# Mutating a minibinder against a DUF664 domain-containing protein

The target is a DUF664 domain-containing protein from the Terrabacteria group.

Target sequence: MLTDAFGRIREIVHEAVDGLSPDELAVRVDEGANSIAWLVWHLTRVQDDHVADAAGTEEVWIAQEWSERFALPFPSGATGYGHRAEDIAALGGSGIGAELLAGYHDAVHERTVAYLGTLDDADLERVVDDAWTPPVTLGVRLVSVVSDDLQHAGQAAFVRGWLERP

Starting binder: SFDYDDYYLEFFYLEDPYGDSPYDIYAFMAYYYDDEDDEDVQGNLLIFYNKDTGKVYIYLFERRYDKDGDYKNYAYKLN

All structures here, and all verdicts on whether binding rises, falls or holds, are computed rather than measured.

1. Do F12->M and A30->L undermine what the starting binder does well? No, the variant is predicted to keep pace. On the binder's first strand, methionine rests against target G154 as phenylalanine does, suggesting that either nonpolar group can cover the surface a glycine leaves open. Binder position 30 makes no lasting contact in either form. The starting binder remains the parent, meaning the best design so far, from which each round begins.

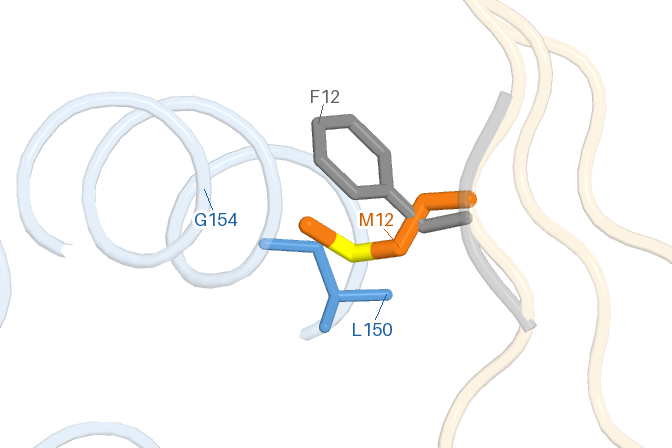
F12->M beside target L150 and G154, with the old side chain in gray, the new one in orange and target residues in blue. Throughout, dashed lines are the polar contacts of just the one model drawn; the description keeps to bonds found in a majority of the models.

2. Could Y59->A with F61->Y boost the binder's affinity? No, predicted binding falls sharply. On the parent's fourth strand, Y59 touches target M1 and V143, while F61 lies among target W132, V143, S144 and S147. The variant cannot be placed reliably on the target. Alanine removes a ring and tyrosine adds a hydroxyl to a packed spot, so either could be responsible.

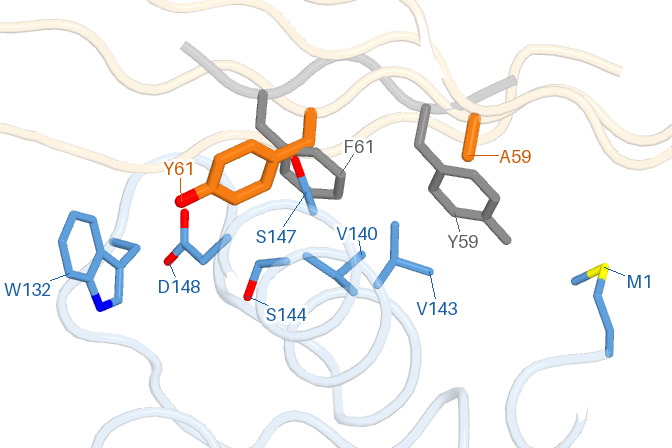
Y59->A and F61->Y, with target residues including M1, W132, V143, S144 and S147.

3. Is the variant with L14->A and I25->W a stronger binder than the parent? No, it is predicted to be far weaker. Binder L14 sits against target R8 and L150, and binder I25 against target A5 and R8. After mutation, no convincing complex emerges. Alanine may leave a hollow and tryptophan may crowd the target helix, but this round cannot separate the effects.

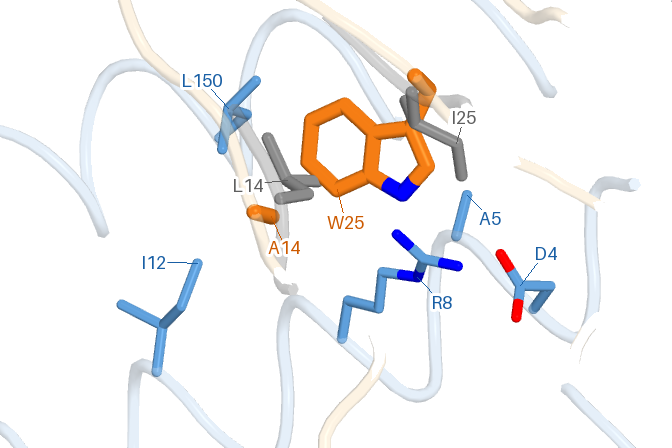
L14->A and I25->W near target D4, A5, R8, I12 and L150.

4. Should you prioritize I25->W with A75->F when choosing which binders to make? No, set it aside, since computed binding drops steeply. The parent's I25 meets target A5 and R8 and its A75 meets target W132, whereas the variant's placement is uncertain. Tryptophan at 25 now appears in two large losses, which makes it a suspect, although the added ring at 75 could also be too bulky.

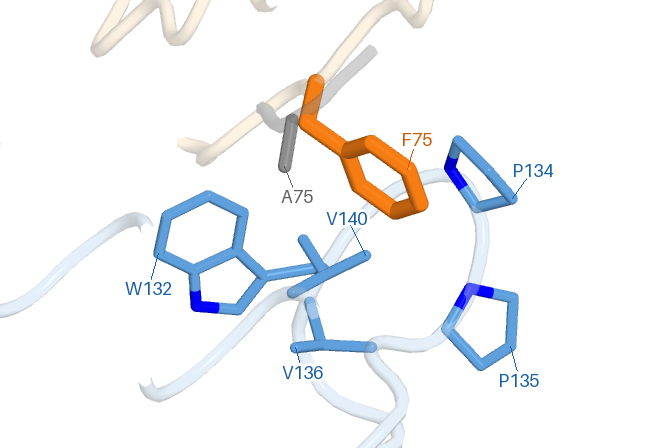
A75->F near target W132, P134, P135, V136 and V140.

5. Would dropping the variant with I47->L and N73->D mean missing a better binder? No, it is expected to bind about the same. Binder position 47 has no persistent contact either way. Binder D73, like N73, leans on target W132 and hydrogen-bonds to target T133. That bond joins two backbones, which may explain why it survives a change of side chain. Binder F48 loses contact with target V143, and the parent stays.

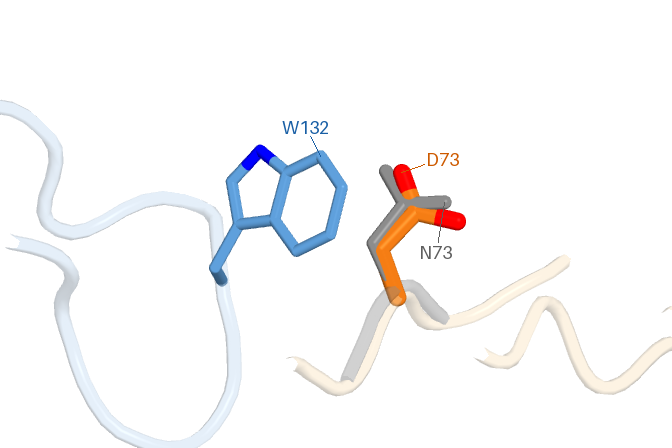
N73->D beside target W132.

6. Does the Y23->F variant bind more tightly than the parent? No, it is modelled to bind about as tightly. On the binder's second strand, phenylalanine keeps both the packing against target M1 and the backbone hydrogen bond to target R8. Only the hydroxyl is removed, so that group appears to add little. The mutation is not carried forward.

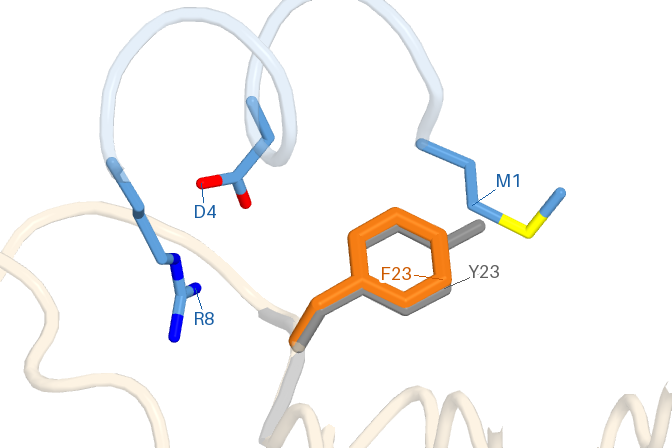
Y23->F with target M1, D4 and R8.

7. Do L14->F and A27->L undermine what the parent does well? No, they are predicted to build on it. Binder F14 keeps the backbone hydrogen bond to target R8 and the contact with L150, while its packing shifts from R8 to target I12. Binder A27 only grazes L150, but leucine settles against both L150 and target Q151. Elsewhere, binder Y18 and N44 gain hydrogen bonds to target E11 and Q151 respectively, and binder F48 loses target V143. Larger nonpolar side chains seem to fill spare room, though neither mutation can be credited alone. This variant becomes the parent.

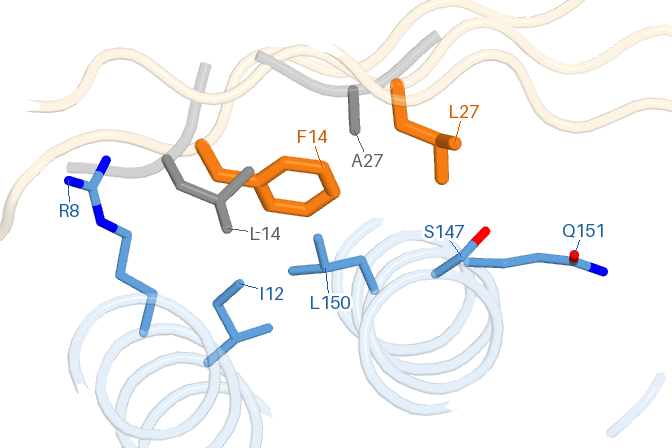
L14->F and A27->L among target R8, I12, S147, L150 and Q151.

8. Could F48->N with Y59->K strengthen the hold on the target? No, the prediction is a large loss of binding. In the parent, F48 touches target M1 and Y59 touches target V143, while the variant has no dependable bound arrangement. Polar and charged groups are probably poor substitutes for aromatic rings on this greasy patch. As in round 2, Y59 changes alongside another residue, so its own share is unknown.

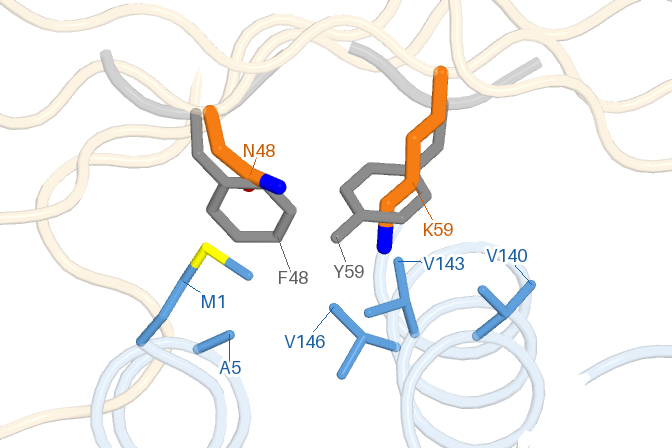
F48->N and Y59->K laid onto the parent's pose, near target M1, A5, V140, V143 and V146.

9. Is the variant with F12->M alone a stronger binder than the parent? No, the two are computed to be roughly equivalent. Methionine takes over the phenylalanine's contact with target G154, as in round 1. A flexible nonpolar chain apparently serves as well as a ring here, and the parent is unchanged.

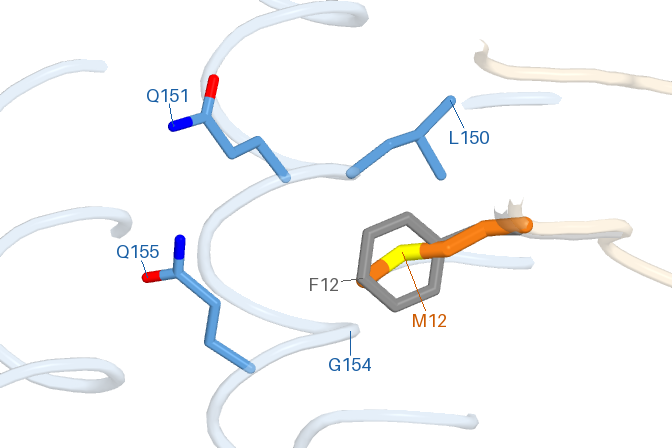
F12->M near target L150, Q151, G154 and Q155.

10. Should Y23->K be a priority for making? No, predicted binding is far lower. Binder Y23 lies against target M1 and hydrogen-bonds through its backbone to target R8, but with lysine the binder finds no clear seat. Since phenylalanine is tolerated in round 6, the ring is probably what matters. Lysine lacks that flat surface and may also bring an unwelcome positive charge toward R8.

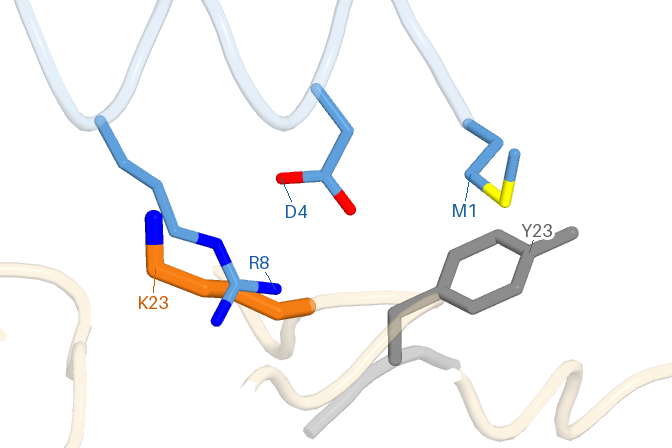
Y23->K laid onto the parent's pose, beside target M1, D4 and R8.

11. If you leave F61->L off the panel, do you miss a better binder? No, modelled binding is about level. Binder F61 reaches target W132, V143, S144 and S147, while leucine keeps only S144. Binder Y76 gains contact with target P134, and binder A75 loses a backbone hydrogen bond with target T133. The contacts do not readily explain why so much lost packing costs so little. The parent keeps F61.

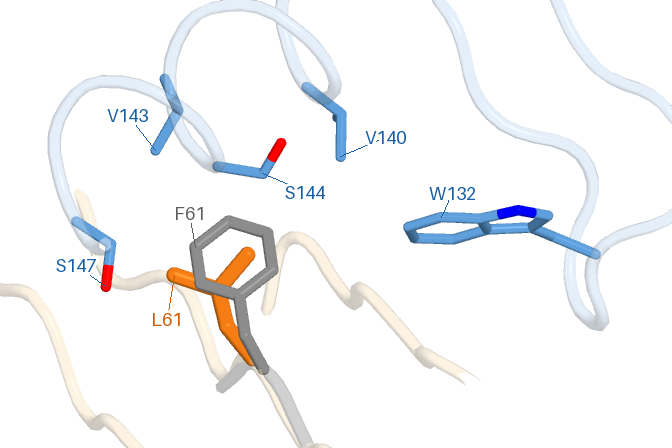
F61->L among target W132, V140, V143, S144 and S147.

12. Does the L46->H variant grip the target more tightly than the parent does? No, it is predicted to grip far less tightly. Binder L46, on the third strand, rests against target S147, and with histidine no trustworthy complex is obtained. Although serine is polar, the nearby target residues V143, V146 and L150 are not. A polar ring may be hard to bury there without suitable hydrogen-bond partners.

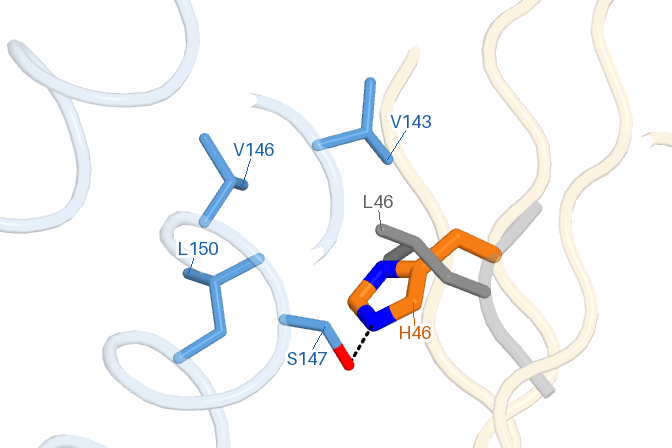
L46->H near target V143, V146, S147 and L150.

13. Does L46->W undermine the parent's hold on the target? Yes, computed binding declines, though less than with histidine. Tryptophan keeps leucine's contact with target S147, adds a hydrogen bond to it and reaches target L150 and Q151. However, binder F12 loses target G154, binder F14 loses target I12, and binder Y18 loses its hydrogen bond to target E11. Binder D16 and P17 now touch target R8 and E15 respectively, with D16 close to the like charge of E11. The big ring may gain its own contacts by displacing the rest of the interface, so leucine appears the better fit.

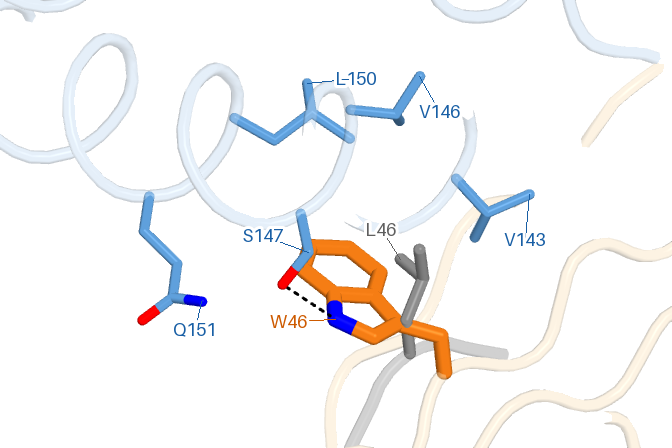
L46->W near target V143, V146, S147, L150 and Q151.

14. Could the binder mutations F12->M and E15->P boost affinity together? Yes, they are predicted to raise it. M12 covers target G154 as F12 does, and binder position 15 only brushes target R8 before and after, so the contacts do not explain the gain. F12->M alone is neutral on this same parent in round 9, which points to the proline, by itself or in combination. It may stiffen the loop, or help by removing a negative charge near an acidic stretch of the target. Both mutations pass into the new parent.

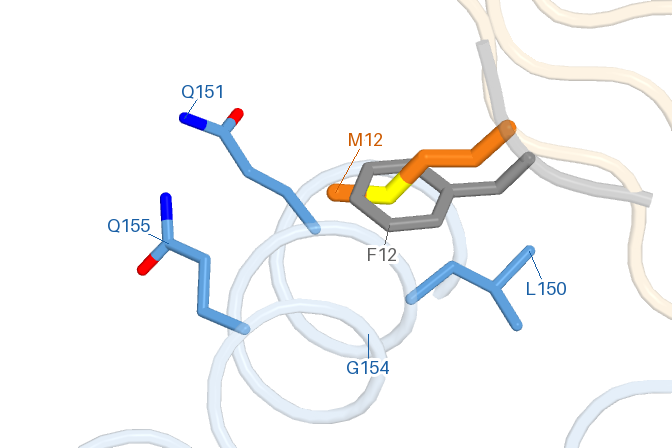
F12->M with target L150, Q151, G154 and Q155.

15. Is the variant with Y18->D and N73->D stronger than the parent? No, its expected binding is much the same. Binder Y18 touches and hydrogen-bonds to target E11, whereas aspartate sets a like charge beside it. Binder D73 keeps the contact with target W132 and shows a backbone hydrogen bond to target T133 that N73 lacks in this parent. The effects may cancel, or both may be small. Neither mutation is kept.

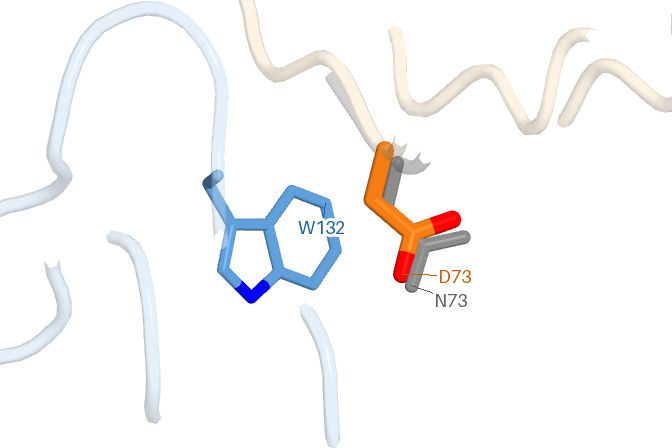
N73->D next to target W132.

16. Should you prioritize P17->K? Yes, predicted binding rises. In the binder's loop, proline rests against target R8, while lysine forms a salt bridge with target E15. Binder Y18 moves its hydrogen bond from target E11 to that same E15, binder P15 gains a backbone hydrogen bond to R8, and binder F14 reaches target G154. A positive charge plausibly suits this acidic part of the helix, and the neighbouring adjustments may contribute. This variant becomes the parent.

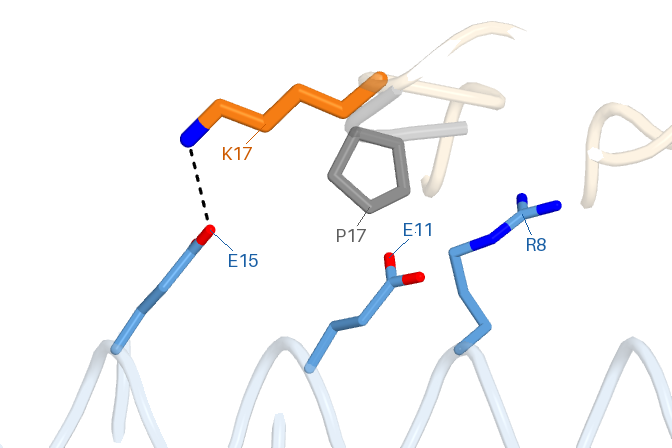
P17->K with target R8, E11 and E15.

17. Would discarding the variant with P22->S and A75->L cost you a better binder? No, drop it, as modelled binding declines. Binder position 22 hardly meets target D4 in either form. Binder L75 keeps alanine's contact with target W132 and adds target V136, V140 and S144, so the contacts alone do not account for the loss. Serine may loosen the loop, or leucine may crowd its site.

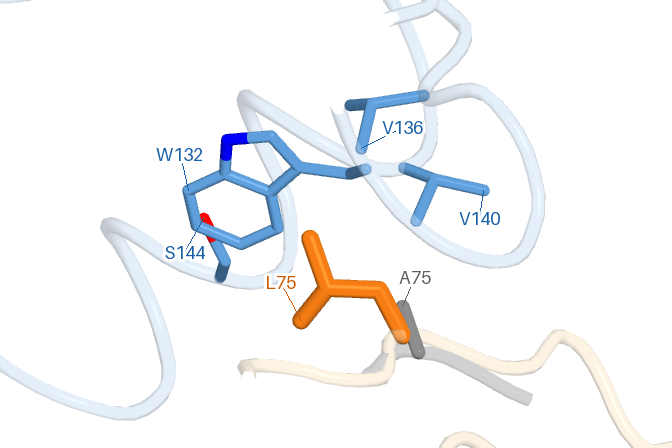
A75->L among target W132, V136, V140 and S144.

The best design overall comes from round 16. It carries F12->M, L14->F, E15->P, P17->K and A27->L, and is predicted to bind far better than the start, with a confidently modelled interface.

Final binder: SFDYDDYYLEFMYFPDKYGDSPYDIYLFMAYYYDDEDDEDVQGNLLIFYNKDTGKVYIYLFERRYDKDGDYKNYAYKLN

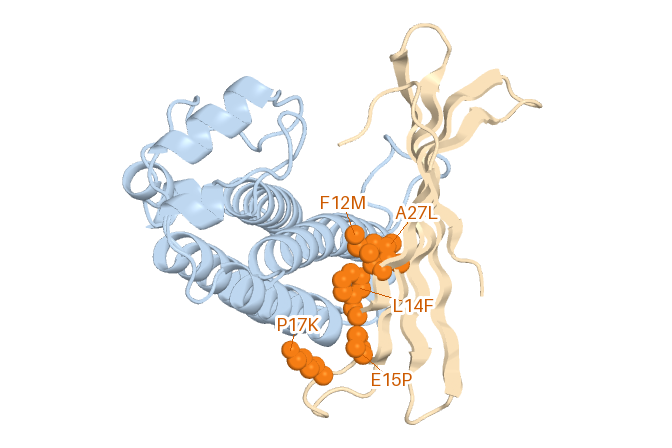
The whole final complex, with the target in pale blue, the binder in pale orange and the side chains that differ from the start as orange spheres.

The predictions favor a sheet that lays well-fitted nonpolar side chains against the target's helices. Binder F14 and L27, beneficial as a pair, cover target I12, L150, Q151 and G154, while binder position 12 accepts methionine or phenylalanine. Binder position 23 wants an aromatic ring against target M1, and position 46 prefers leucine to histidine or tryptophan against target S147. Binder I25, F48, Y59 and the small A75 are worth retaining, although the evidence comes only from paired mutations. Binder position 61 tolerates leucine, and position 73, whose backbone pairs with target T133, takes asparagine or aspartate.

In the binder's loop, the predictions favor lysine at 17 opposite target E15, and proline at 15, tested only alongside M12. They disfavor putting polar or charged residues in place of the rings around target M1 and V143, and adding bulk that gains local contacts at the expense of the wider fit.